Researcher: The target is the TsaA-like domain of human tRNA (adenine(37)-N6)-methyltransferase: TEPVGYLESCFSAKNGTPRQPSICSYSRACLRIRKRIFNNPEHSLMGLEQFSHVWILFVFHKNGHLSCKAKVQPPRLNGAKTGVFSTRSPHRPNAIGLTLAKLEKVEGGAIYLSGIDMIHGTPVLDIKPYIAEYDSPQN

The starting antibody Fv, numbered sequentially along each chain, is: VH: QVQLVQSGAEVKKPGASVKVSCKAFGYTFTNRAMHWVRQAPGQGLEWVGWIVLHNERTRYAQKFQGRVTMTRDTSISTAYMELSRLRSDDTAVYYCARLPIGPVPDNDSWGQGTMVTVSS VL: DIQMTQSPSSVSASVGDRVTIACQASQYIDYLVNWYQQRPGKAPQLLIYAANKLASGVPSRFSGSGSGTDFTLTINSLQPEDFATYYCQQSNGSPSTFGGGTKLEIK

The two are predicted to dock like this:
């Protein structure tokens, strides 16, 4: 599977707080849809601007080794093990992550996101709009 | 289910401004853009613009650029449309609406409409 | 802006008739068309979304078809409550333009 884009951090001030407080948010990121995927990437994003949030499917690309172990030790379990599928650990058979981001802007072939804790350069496999009626648990 | 309740009818003179409110009920209010559509007496539907209620991002029809401002107050789940420098041809019923987006199965929801009359 | 051209502007028909209303987009919009019914004095109400999918609660006598630039709404076996004005709308985002409307009148 080929990534649709690579996450770009808009935080050039990763070394600290931005000097222009009126124009920056620490949580902002940018995903540019690759022209290798679509000749006209902005067409793939049409309509997305009307949604408040976007699901991001990505790869934990700096994970090192894929794990075939059925149990892991999450940081919050103080040494206890639990089933890998009861966690969001990057140490899993396929290093696929899923996160929900706020959509700030769609411009050209790029989307601008907030609420992202992903590493700069993270390969993004796919995006989908968050649809509250379908994605929010009813009970 | 989404229910949209609009403010009451208004009579204005040319050159004035009007601000129509639209209060929403339902869990999906902030996930989607709110559209504003108007209809002059005896005429068809005319799209005015939309606002994403989460962050106030807007798009307006070219005809209304510079005269319309759409805002929201998230604490009371209310959207607003303000139209300035009113002319007699702005007389219309103004609707707020949640409209389907692309192939996503969804019901539409429309406010009851707000009659704005512009006369000397 | 994408222009939506509806035809005819009005239709005269009898209860039981079949009526077809056309809508043409000024550029390719795939299947992203909605159809609305508006009865006098009422807000519009969705009939069809995504060119051919019935909205919840809409009778099966209504159907939509088309893709690309040419779309139709068909009403089979007209009922007295179907005499209203019908609008197409391109739903591809911004701007979200409407057709000029088709008034369906009893013959």
């Amino acid at each position: 599977t080929e990534p649709v884009g690579y996450l770009e951090s808009c935080f050039s001030a990763k070394n600290g707080t931005p000097r222009q407080p009126s124009i920056c948010s620490y949580s902002r990121a940018c995903l540019r849809i690759r022209k290798r995927i679509f000749n006209n990437p902005e067409h793939s994003l049409m309509g997305l601007e009307q949604f408040s949030h976007v699901w991001i499917l990505f790869v934990f690309h700096k994970n090192g080794h894929l794990s075939c172990k059925a149990k892991v030790q999450p940081p919050r379990l103080n040494g206890a093990k639990t089933g890998v599928f009861s966690t969001r650990s990057p140490h899993r058979p396929n290093a696929i992550g899923l996160t929900l981001a706020k959509l700030e802007k769609v411009e050209g072939g790029a989307i601008y996101l907030s609420g992202i804790d992903m590493i700069h350069g993270t390969p993004v496999l796919d995006i989908k709009p968050y649809i509250a009626e379908y994605d929010s648990p009813q009970n | 289910q989404v229910q949209l309740v609009q403010s009451g009818a208004e009579v204005k003179k040319p050159g004035a401004s009007v601000k129509v409110s639209c209060k929403a009920f339902g869990y999906t209010f902030t996930n989607r853009a709110m559209h504003w559509v108007r209809q002059a007496p005896g005429q068809g539907l005319e799209w005015v613009g939309w606002i994403v209620l989460h962050n106030e991002r807007t798009r307006y029809a070219q005809k209304f650029q510079g005269r319309v401002t759409m805002t929201r107050d998230t604490s009371i789940s209310t959207a607003y449309m303000e139209l300035s420098r009113l002319r007699s041809d702005d007389t219309a019923v103004y609707y707020c609406a949640r409209l389907p987006i692309g192939p996503v199965p969804d019901n539409d929801s429309w406010g009851q409409g707000t009659m704005v009359t512009v006369s000397s | 802006d994408i222009q939506m051209t509806q035809s005819p502007s009005s239709v005269s028909a009898s209860v039981g008739d079949r009526v077809t209303i056309a809508c043409q987009a000024s550029q390719y919009i795939d299947y992203l068309v909605n159809w609305y019914q508006q009865r006098p004095g009422k807000a519009p109400q969705l009939l069809i979304y995504a060119a051919n999918k019935l909205a919840s609660g809409v009778p099966s006598r209504f159907s939509g078809s088309g893709s690309g630039t040419d779309f139709t709404l068909t009403i089979n076996s007209l009922q007295p409550e179907d005499f209203a004005t019908y609008y197409c709308q391109q739903s591809n985002g911004s701007p979200s333009t409407f057709g000029g409307g088709t008034k369906l009148e009893i013959k």

Modeller: All structures and binding changes here are computed predictions, not experimental observations.

Researcher: What does H:R98V + H:I101Y + L:N92V do to binding?

Modeller: Predicted binding is about unchanged, so the starting design remains the parent, our best so far. On the heavy chain (H:), H:Tyr101 adds hydrogen bonds to the backbone of target Met46, Gly47 and Leu48; target residues carry no prefix. On the light chain (L:), L:Val92 engages Met46 and Gly47 more closely. However, the salt bridge from H:Arg98 to Glu133 disappears, so gains and losses may cancel.

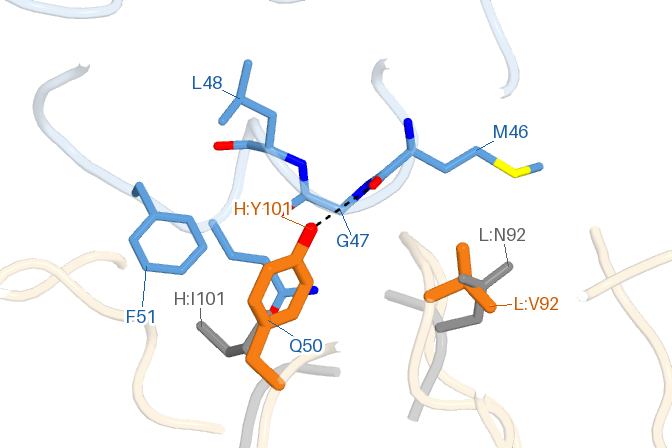
H:I101Y and L:N92V beside Met46, Gly47, Leu48, Gln50 and Phe51, with old side chains gray, new ones orange and target residues blue. Throughout, dashed lines are the polar contacts of just the one model drawn; the discussion ignores those that don't recur across predictions.

Researcher: If the binder carried H:H54Q + H:R57Y, would it bind more strongly?

Modeller: No, it is predicted to weaken, and the parent stays. In the parent, H:His54 rests against Ser52 and Lys102, while H:Arg57 hydrogen-bonds to the backbone of Glu49, Leu103 and Glu104. The mutant cannot be placed reliably, but one plausible cost is that tyrosine cannot reproduce arginine's spread of hydrogen-bond donors.

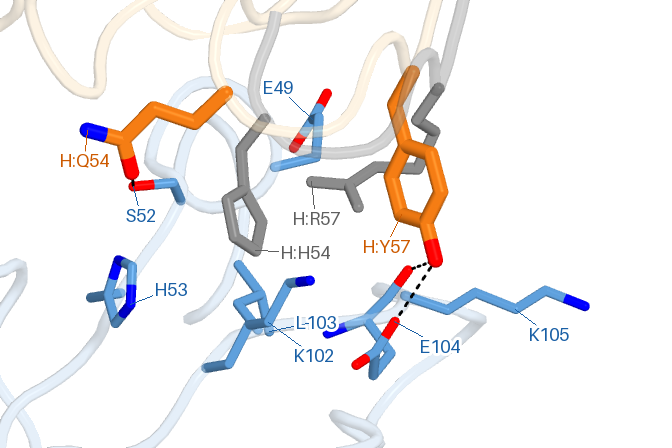
H:R57Y and H:H54Q with target Glu49, Ser52, His53 and Lys102 through Lys105.

Researcher: Would H:N31S + H:H54F + H:I101V make binding worse or better?

Modeller: Better, by prediction, and this becomes the parent. H:Phe54 keeps histidine's contacts and adds His53, while H:Val101 reaches Gly47 as well as Gln50 and Phe51. H:Ser31 retains the backbone pairing with Ser52 but gives up asparagine's hydrogen bonds to the Tyr130 and Ala132 backbone. Improved nonpolar packing may outweigh that loss, though no mutation can be credited individually.

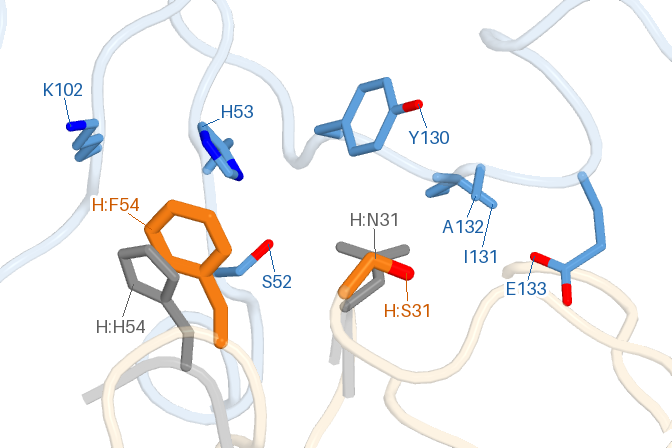
H:N31S and H:H54F with target Ser52, His53, Lys102 and Tyr130 through Glu133.

Researcher: How should H:H35Y + H:R57N + H:V104W compare with this parent?

Modeller: Binding is likely to be greatly impaired, so these are dropped. In the parent, H:His35 hydrogen-bonds to Gln50, H:Arg57 holds the target backbone, and H:Val104 lies against Ile131 and Tyr134. With no dependable mutant structure, I can only suggest that asparagine is too short or that the larger rings crowd the interface.

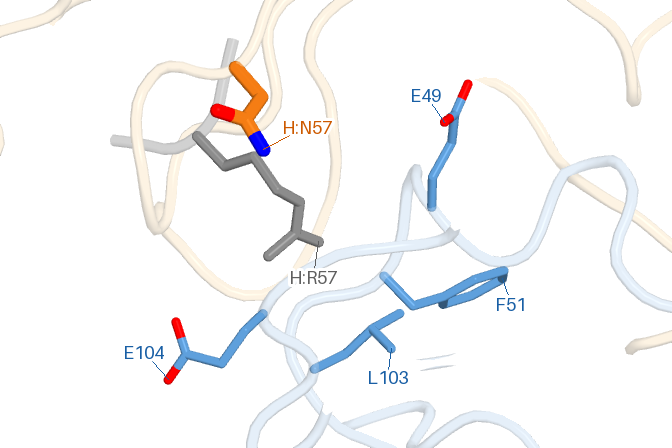
H:R57N with target Glu49, Phe51, Leu103 and Glu104.

Researcher: Would you expect H:V104E + L:N92F to loosen the binder's hold?

Modeller: No, the modelled hold is about the same, and the parent stands. H:Glu104 keeps valine's contact with Ile131 but loses Tyr134. L:Phe92 still meets Met46, without asparagine's backbone hydrogen bond to Gly47. New contacts elsewhere, including a hydrogen bond from H:Thr28 to Glu133, may compensate.

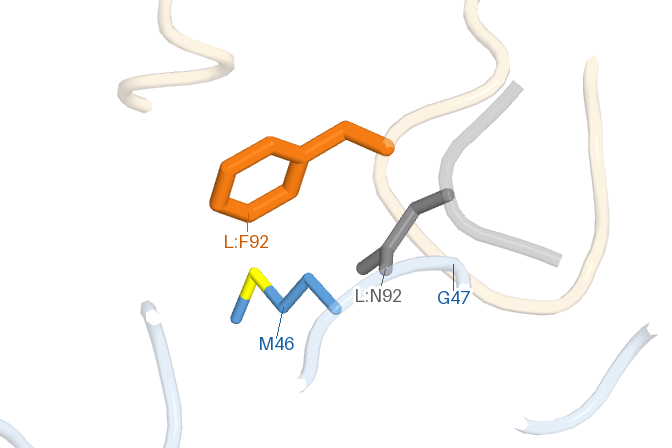
L:N92F with target Met46 and Gly47.

Researcher: What consequence does L:N92F have alone?

Modeller: Essentially none for predicted binding, so it is not kept. Again the Met46 contact survives and the Gly47 hydrogen bond goes, amid shifts in heavy-chain contacts. A large aromatic group apparently offers no net advantage beside this methionine.

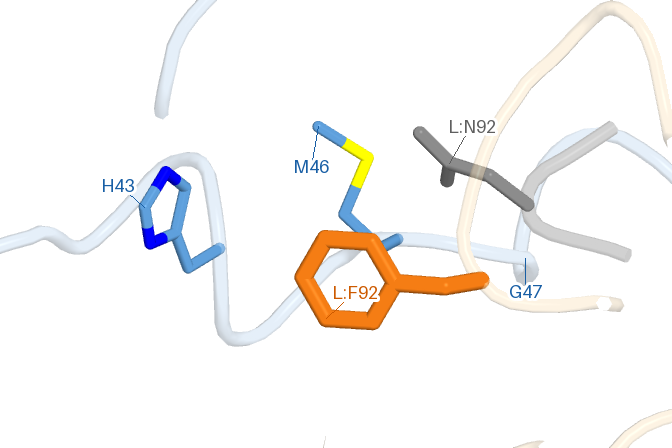
L:N92F with target His43, Met46 and Gly47.

Researcher: Would binding get stronger with H:F54N + H:V104G?

Modeller: No, it is expected to weaken, so we keep the parent. H:Asn54 hydrogen-bonds to the Ser52 backbone but loses the ring's contacts with His53 and Lys102. H:Gly104, lacking a side chain, only grazes Ile131 and Tyr134. Both mutations remove nonpolar surface, and this round cannot separate their effects.

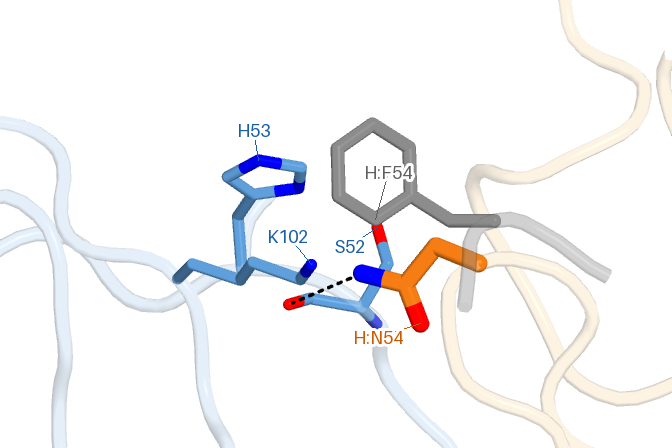
H:F54N with target Ser52, His53 and Lys102.

Researcher: Is the binder better or worse with H:V52L + H:V101I + L:N92F?

Modeller: Neither, by prediction, and the parent is unchanged. H:Leu52 touches Phe51 and Ser52, where valine touches Gln50 and Ser52. Meanwhile, H:Ile101 and L:Phe92 both lose their predecessors' contact with Gly47. Small opposing effects could be hidden in the combination.

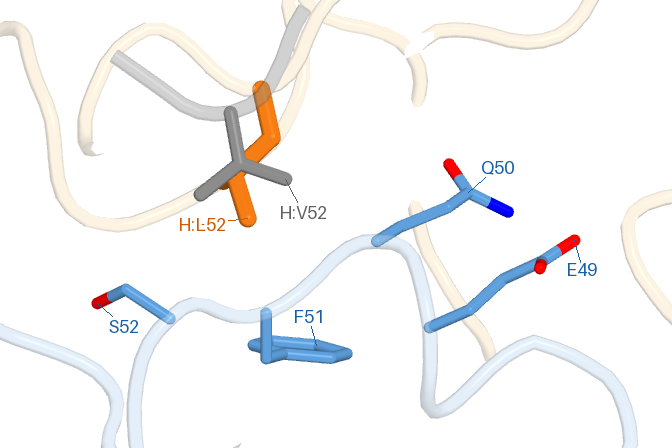
H:V52L with target Glu49, Gln50, Phe51 and Ser52.

Researcher: What is the expected outcome of H:P105V + L:S91Q + L:S96V?

Modeller: Binding is likely comparable to the parent's, so none is adopted. H:Val105 trades proline's backbone hydrogen bond to Tyr134 for contact with Phe51. The light-chain serines only brush Gln50, and their replacements make no lasting contact, so there is probably little to lose there.

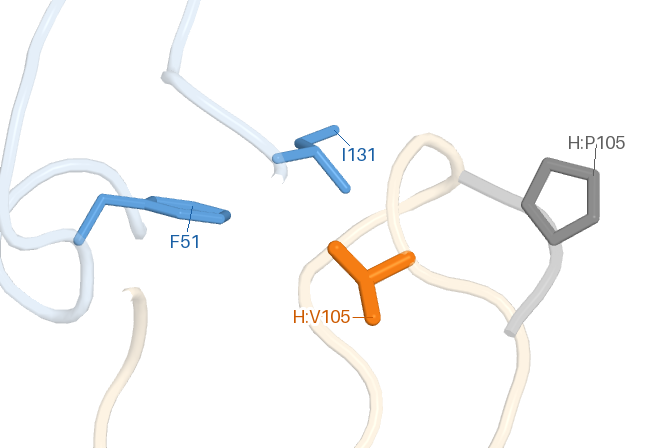
H:P105V with target Phe51 and Ile131, the old binder overlaid on the new pose.

Researcher: Would H:W50N + H:F54N loosen the hold?

Modeller: Yes, the predicted hold loosens sharply, and the parent stays. Its H:Trp50 lies against Glu49 and Gln50, and H:Phe54 covers Ser52, His53 and Lys102. Small polar asparagines probably cannot replace those broad rings, although the mutant's placement is uncertain. The loss exceeds that of the earlier round containing H:F54N, suggesting that the tryptophan matters.

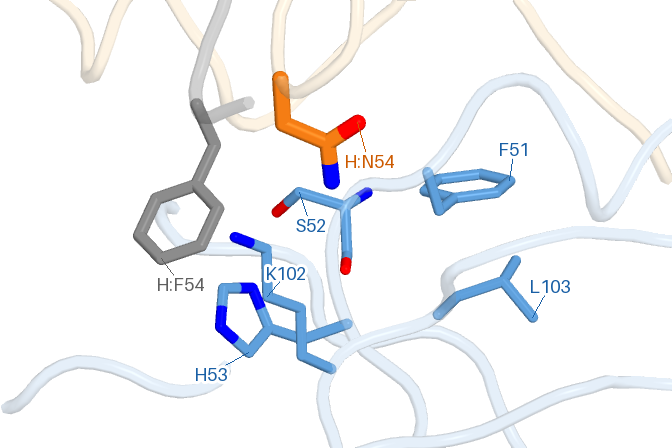
H:F54N with target Phe51, Ser52, His53, Lys102 and Leu103.

Researcher: What does H:V52L do by itself?

Modeller: Computed binding becomes slightly stronger, making this the new parent. The side chain again exchanges Gln50 for Phe51 while keeping Ser52, and other contacts are unchanged. Leucine's extra reach seems to give it a better hydrophobic partner.

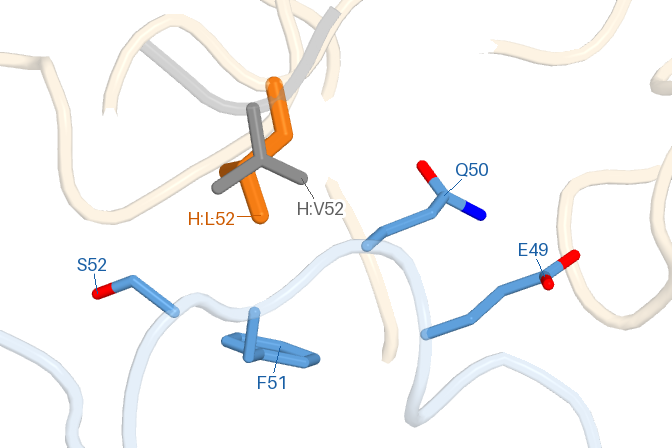
H:V52L with target Glu49 through Ser52.

Researcher: If the binder carried H:S31D + H:P105T, would binding strengthen?

Modeller: Yes, slightly, in the prediction, and both carry forward. H:Asp31 keeps serine's contacts with Ser52 and Tyr130, and also reaches Ala132, hydrogen-bonding to its backbone. A carboxylate is well suited to accepting a bond from a backbone amide. H:Thr105 meets Ile131 in place of Tyr134. Either mutation could supply the gain.

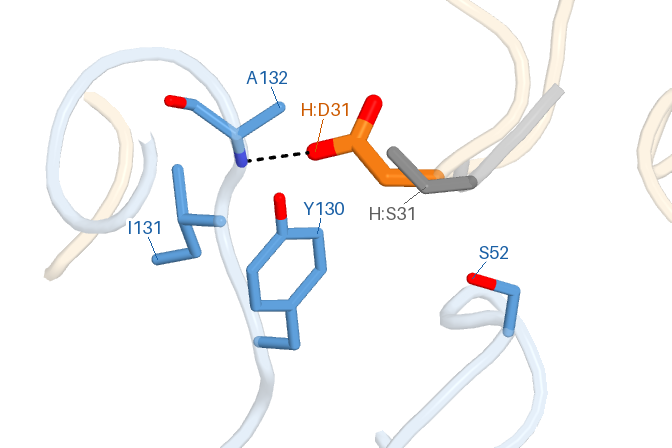
H:S31D with target Ser52, Tyr130, Ile131 and Ala132.

Researcher: Would H:Y27F + H:H35N + H:D106P make binding worse or better?

Modeller: Far worse, as modelled, so all are discarded. In the parent, H:Tyr27 touches Gln138, H:His35 hydrogen-bonds to Gln50, and H:Asp106 skims Tyr134. No trustworthy arrangement emerges for the mutant. Asparagine may miss Gln50, or proline may distort the CDR-H3 loop. This round and the one containing H:H35Y both fare very badly, which implicates the histidine without isolating it.

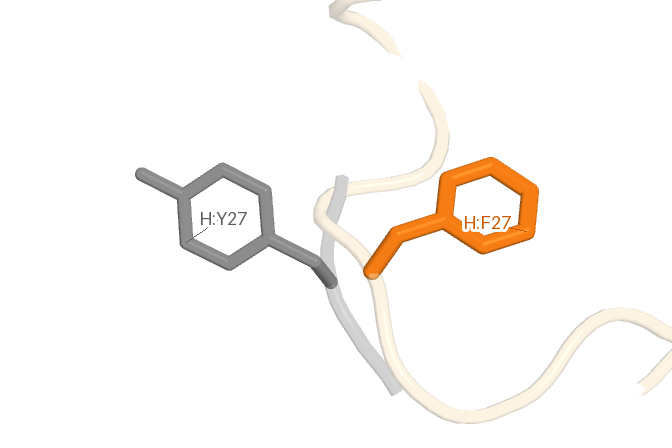
H:Y27F, the old binder overlaid on the new pose, with no target residue near enough to draw.

Researcher: How should H:N107L compare with the parent?

Modeller: Binding is likely comparable, so asparagine stays. Its hydrogen bond to Glu133 gives way to simple packing by leucine, suggesting that this polar contact is replaceable.

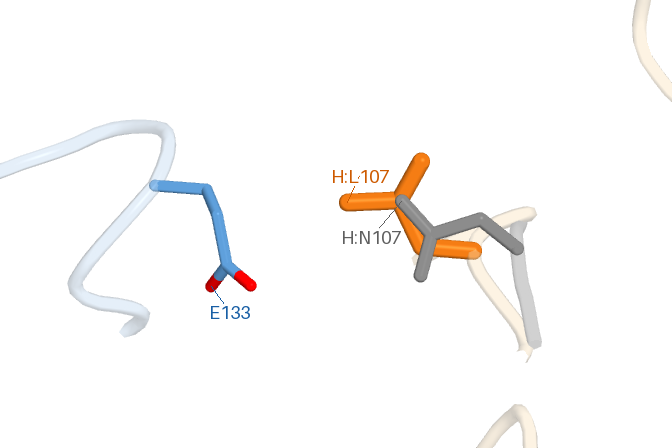
H:N107L with target Glu133.

Researcher: Would you expect H:R32Q + L:N92P to loosen the hold?

Modeller: No, the predicted hold tightens, and this becomes the parent. L:Pro92 fits against Met46 and Gly47, where asparagine in the preceding parent meets only Met46. Proline may also stiffen its loop. H:Gln32 preserves arginine's contact with Phe51 while removing a positive charge. Their separate contributions are unknown.

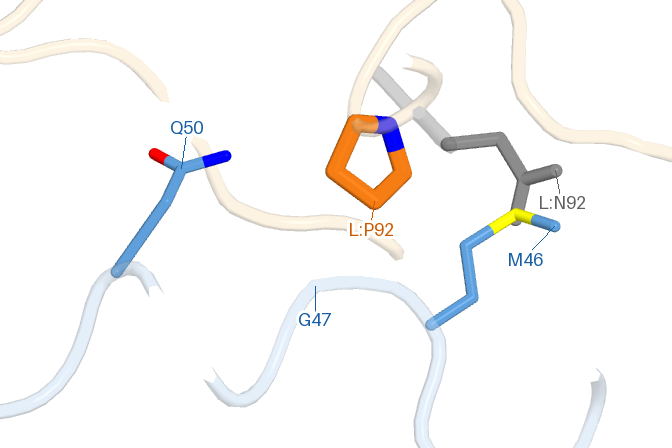
L:N92P with target Met46, Gly47 and Gln50.

Researcher: What consequence does H:V104G have?

Modeller: Predicted binding hardly changes, so the parent remains. Here H:Val104 makes only glancing contact with Phe51, Pro129, Ile131 and Tyr134, and glycine offers a backbone hydrogen bond to Tyr134. This points to H:F54N as the likelier cost in H:F54N + H:V104G, though the parents differ.

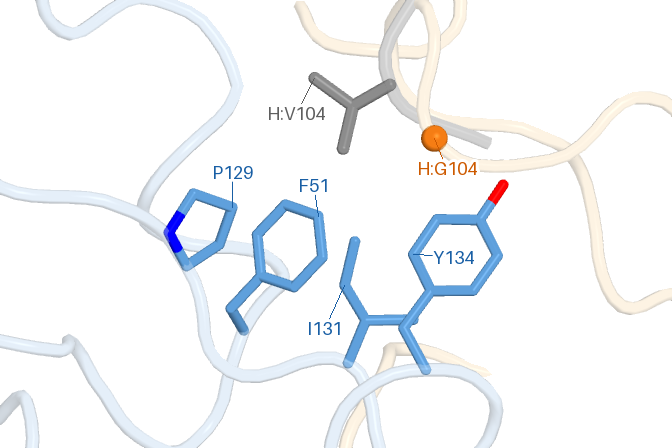
H:V104G with target Phe51, Pro129, Ile131 and Tyr134.

Researcher: Would H:D31R + H:D106E strengthen binding?

Modeller: No, it is predicted to weaken, and neither is kept. H:Arg31 retains Ser52 and Tyr130 and gains His53, but loses aspartate's packing and hydrogen bond with Ala132. H:Arg57 also loses its bond to the Phe51 backbone. H:Glu106, like aspartate, scarcely reaches Tyr134, so the long, positive H:Arg31 is the likelier cause.

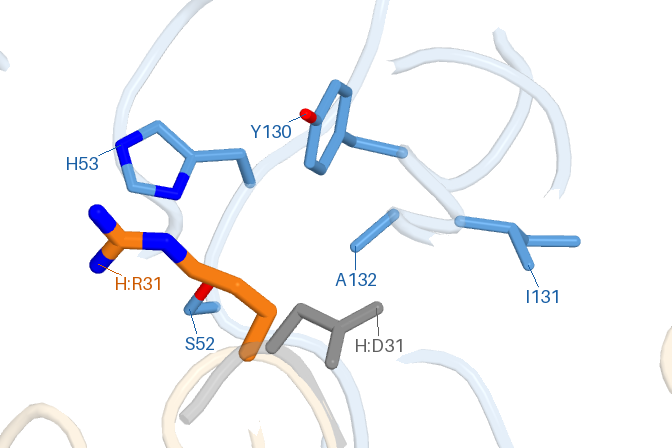
H:D31R with target Ser52, His53, Tyr130, Ile131 and Ala132.

Researcher: Which design is best overall?

Modeller: The one carrying H:N31D + H:R32Q + H:V52L + H:H54F + H:I101V + H:P105T + L:N92P. Its predicted binding is far better than the starting design's, with moderate confidence in the modelled interface.

Its sequence is: VH: QVQLVQSGAEVKKPGASVKVSCKAFGYTFTDQAMHWVRQAPGQGLEWVGWILLFNERTRYAQKFQGRVTMTRDTSISTAYMELSRLRSDDTAVYYCARLPVGPVTDNDSWGQGTMVTVSS VL: DIQMTQSPSSVSASVGDRVTIACQASQYIDYLVNWYQQRPGKAPQLLIYAANKLASGVPSRFSGSGSGTDFTLTINSLQPEDFATYYCQQSPGSPSTFGGGTKLEIK

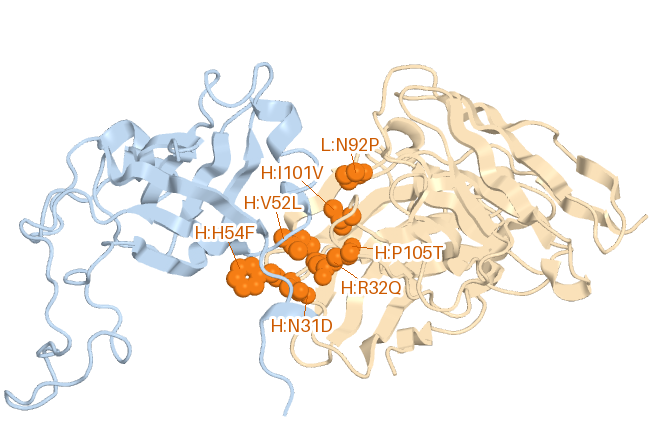
The whole final complex, target pale blue and binder pale orange, with side chains that differ from the start as orange spheres.

Researcher: What does this target want from a binder?

Modeller: The predictions favor a grip centred on Glu49 through Ser52. The backbones of H:Asp31 and H:Ala33 pair with those of Ser52 and Gln50, respectively. H:His35 hydrogen-bonds to Gln50, H:Arg59 forms a salt bridge with Glu49, and the long H:Arg57 donates hydrogen bonds to the backbone there and at Leu103 and Glu104.

Around that polar core, they favor aromatic rings at H:50 and H:54, leucine at H:52 against Phe51, and compact nonpolar residues at H:101 and L:92 near Gly47. A short hydrogen-bond acceptor appears to suit H:31, and neutral glutamine suffices at H:32. Positions H:104, H:105 and H:107 seem more tolerant.

They argue against small polar replacements for the aromatic rings, against replacing H:His35 or H:Arg57, and against arginine at H:31. Those warnings come from combined mutations, so each remains an inference.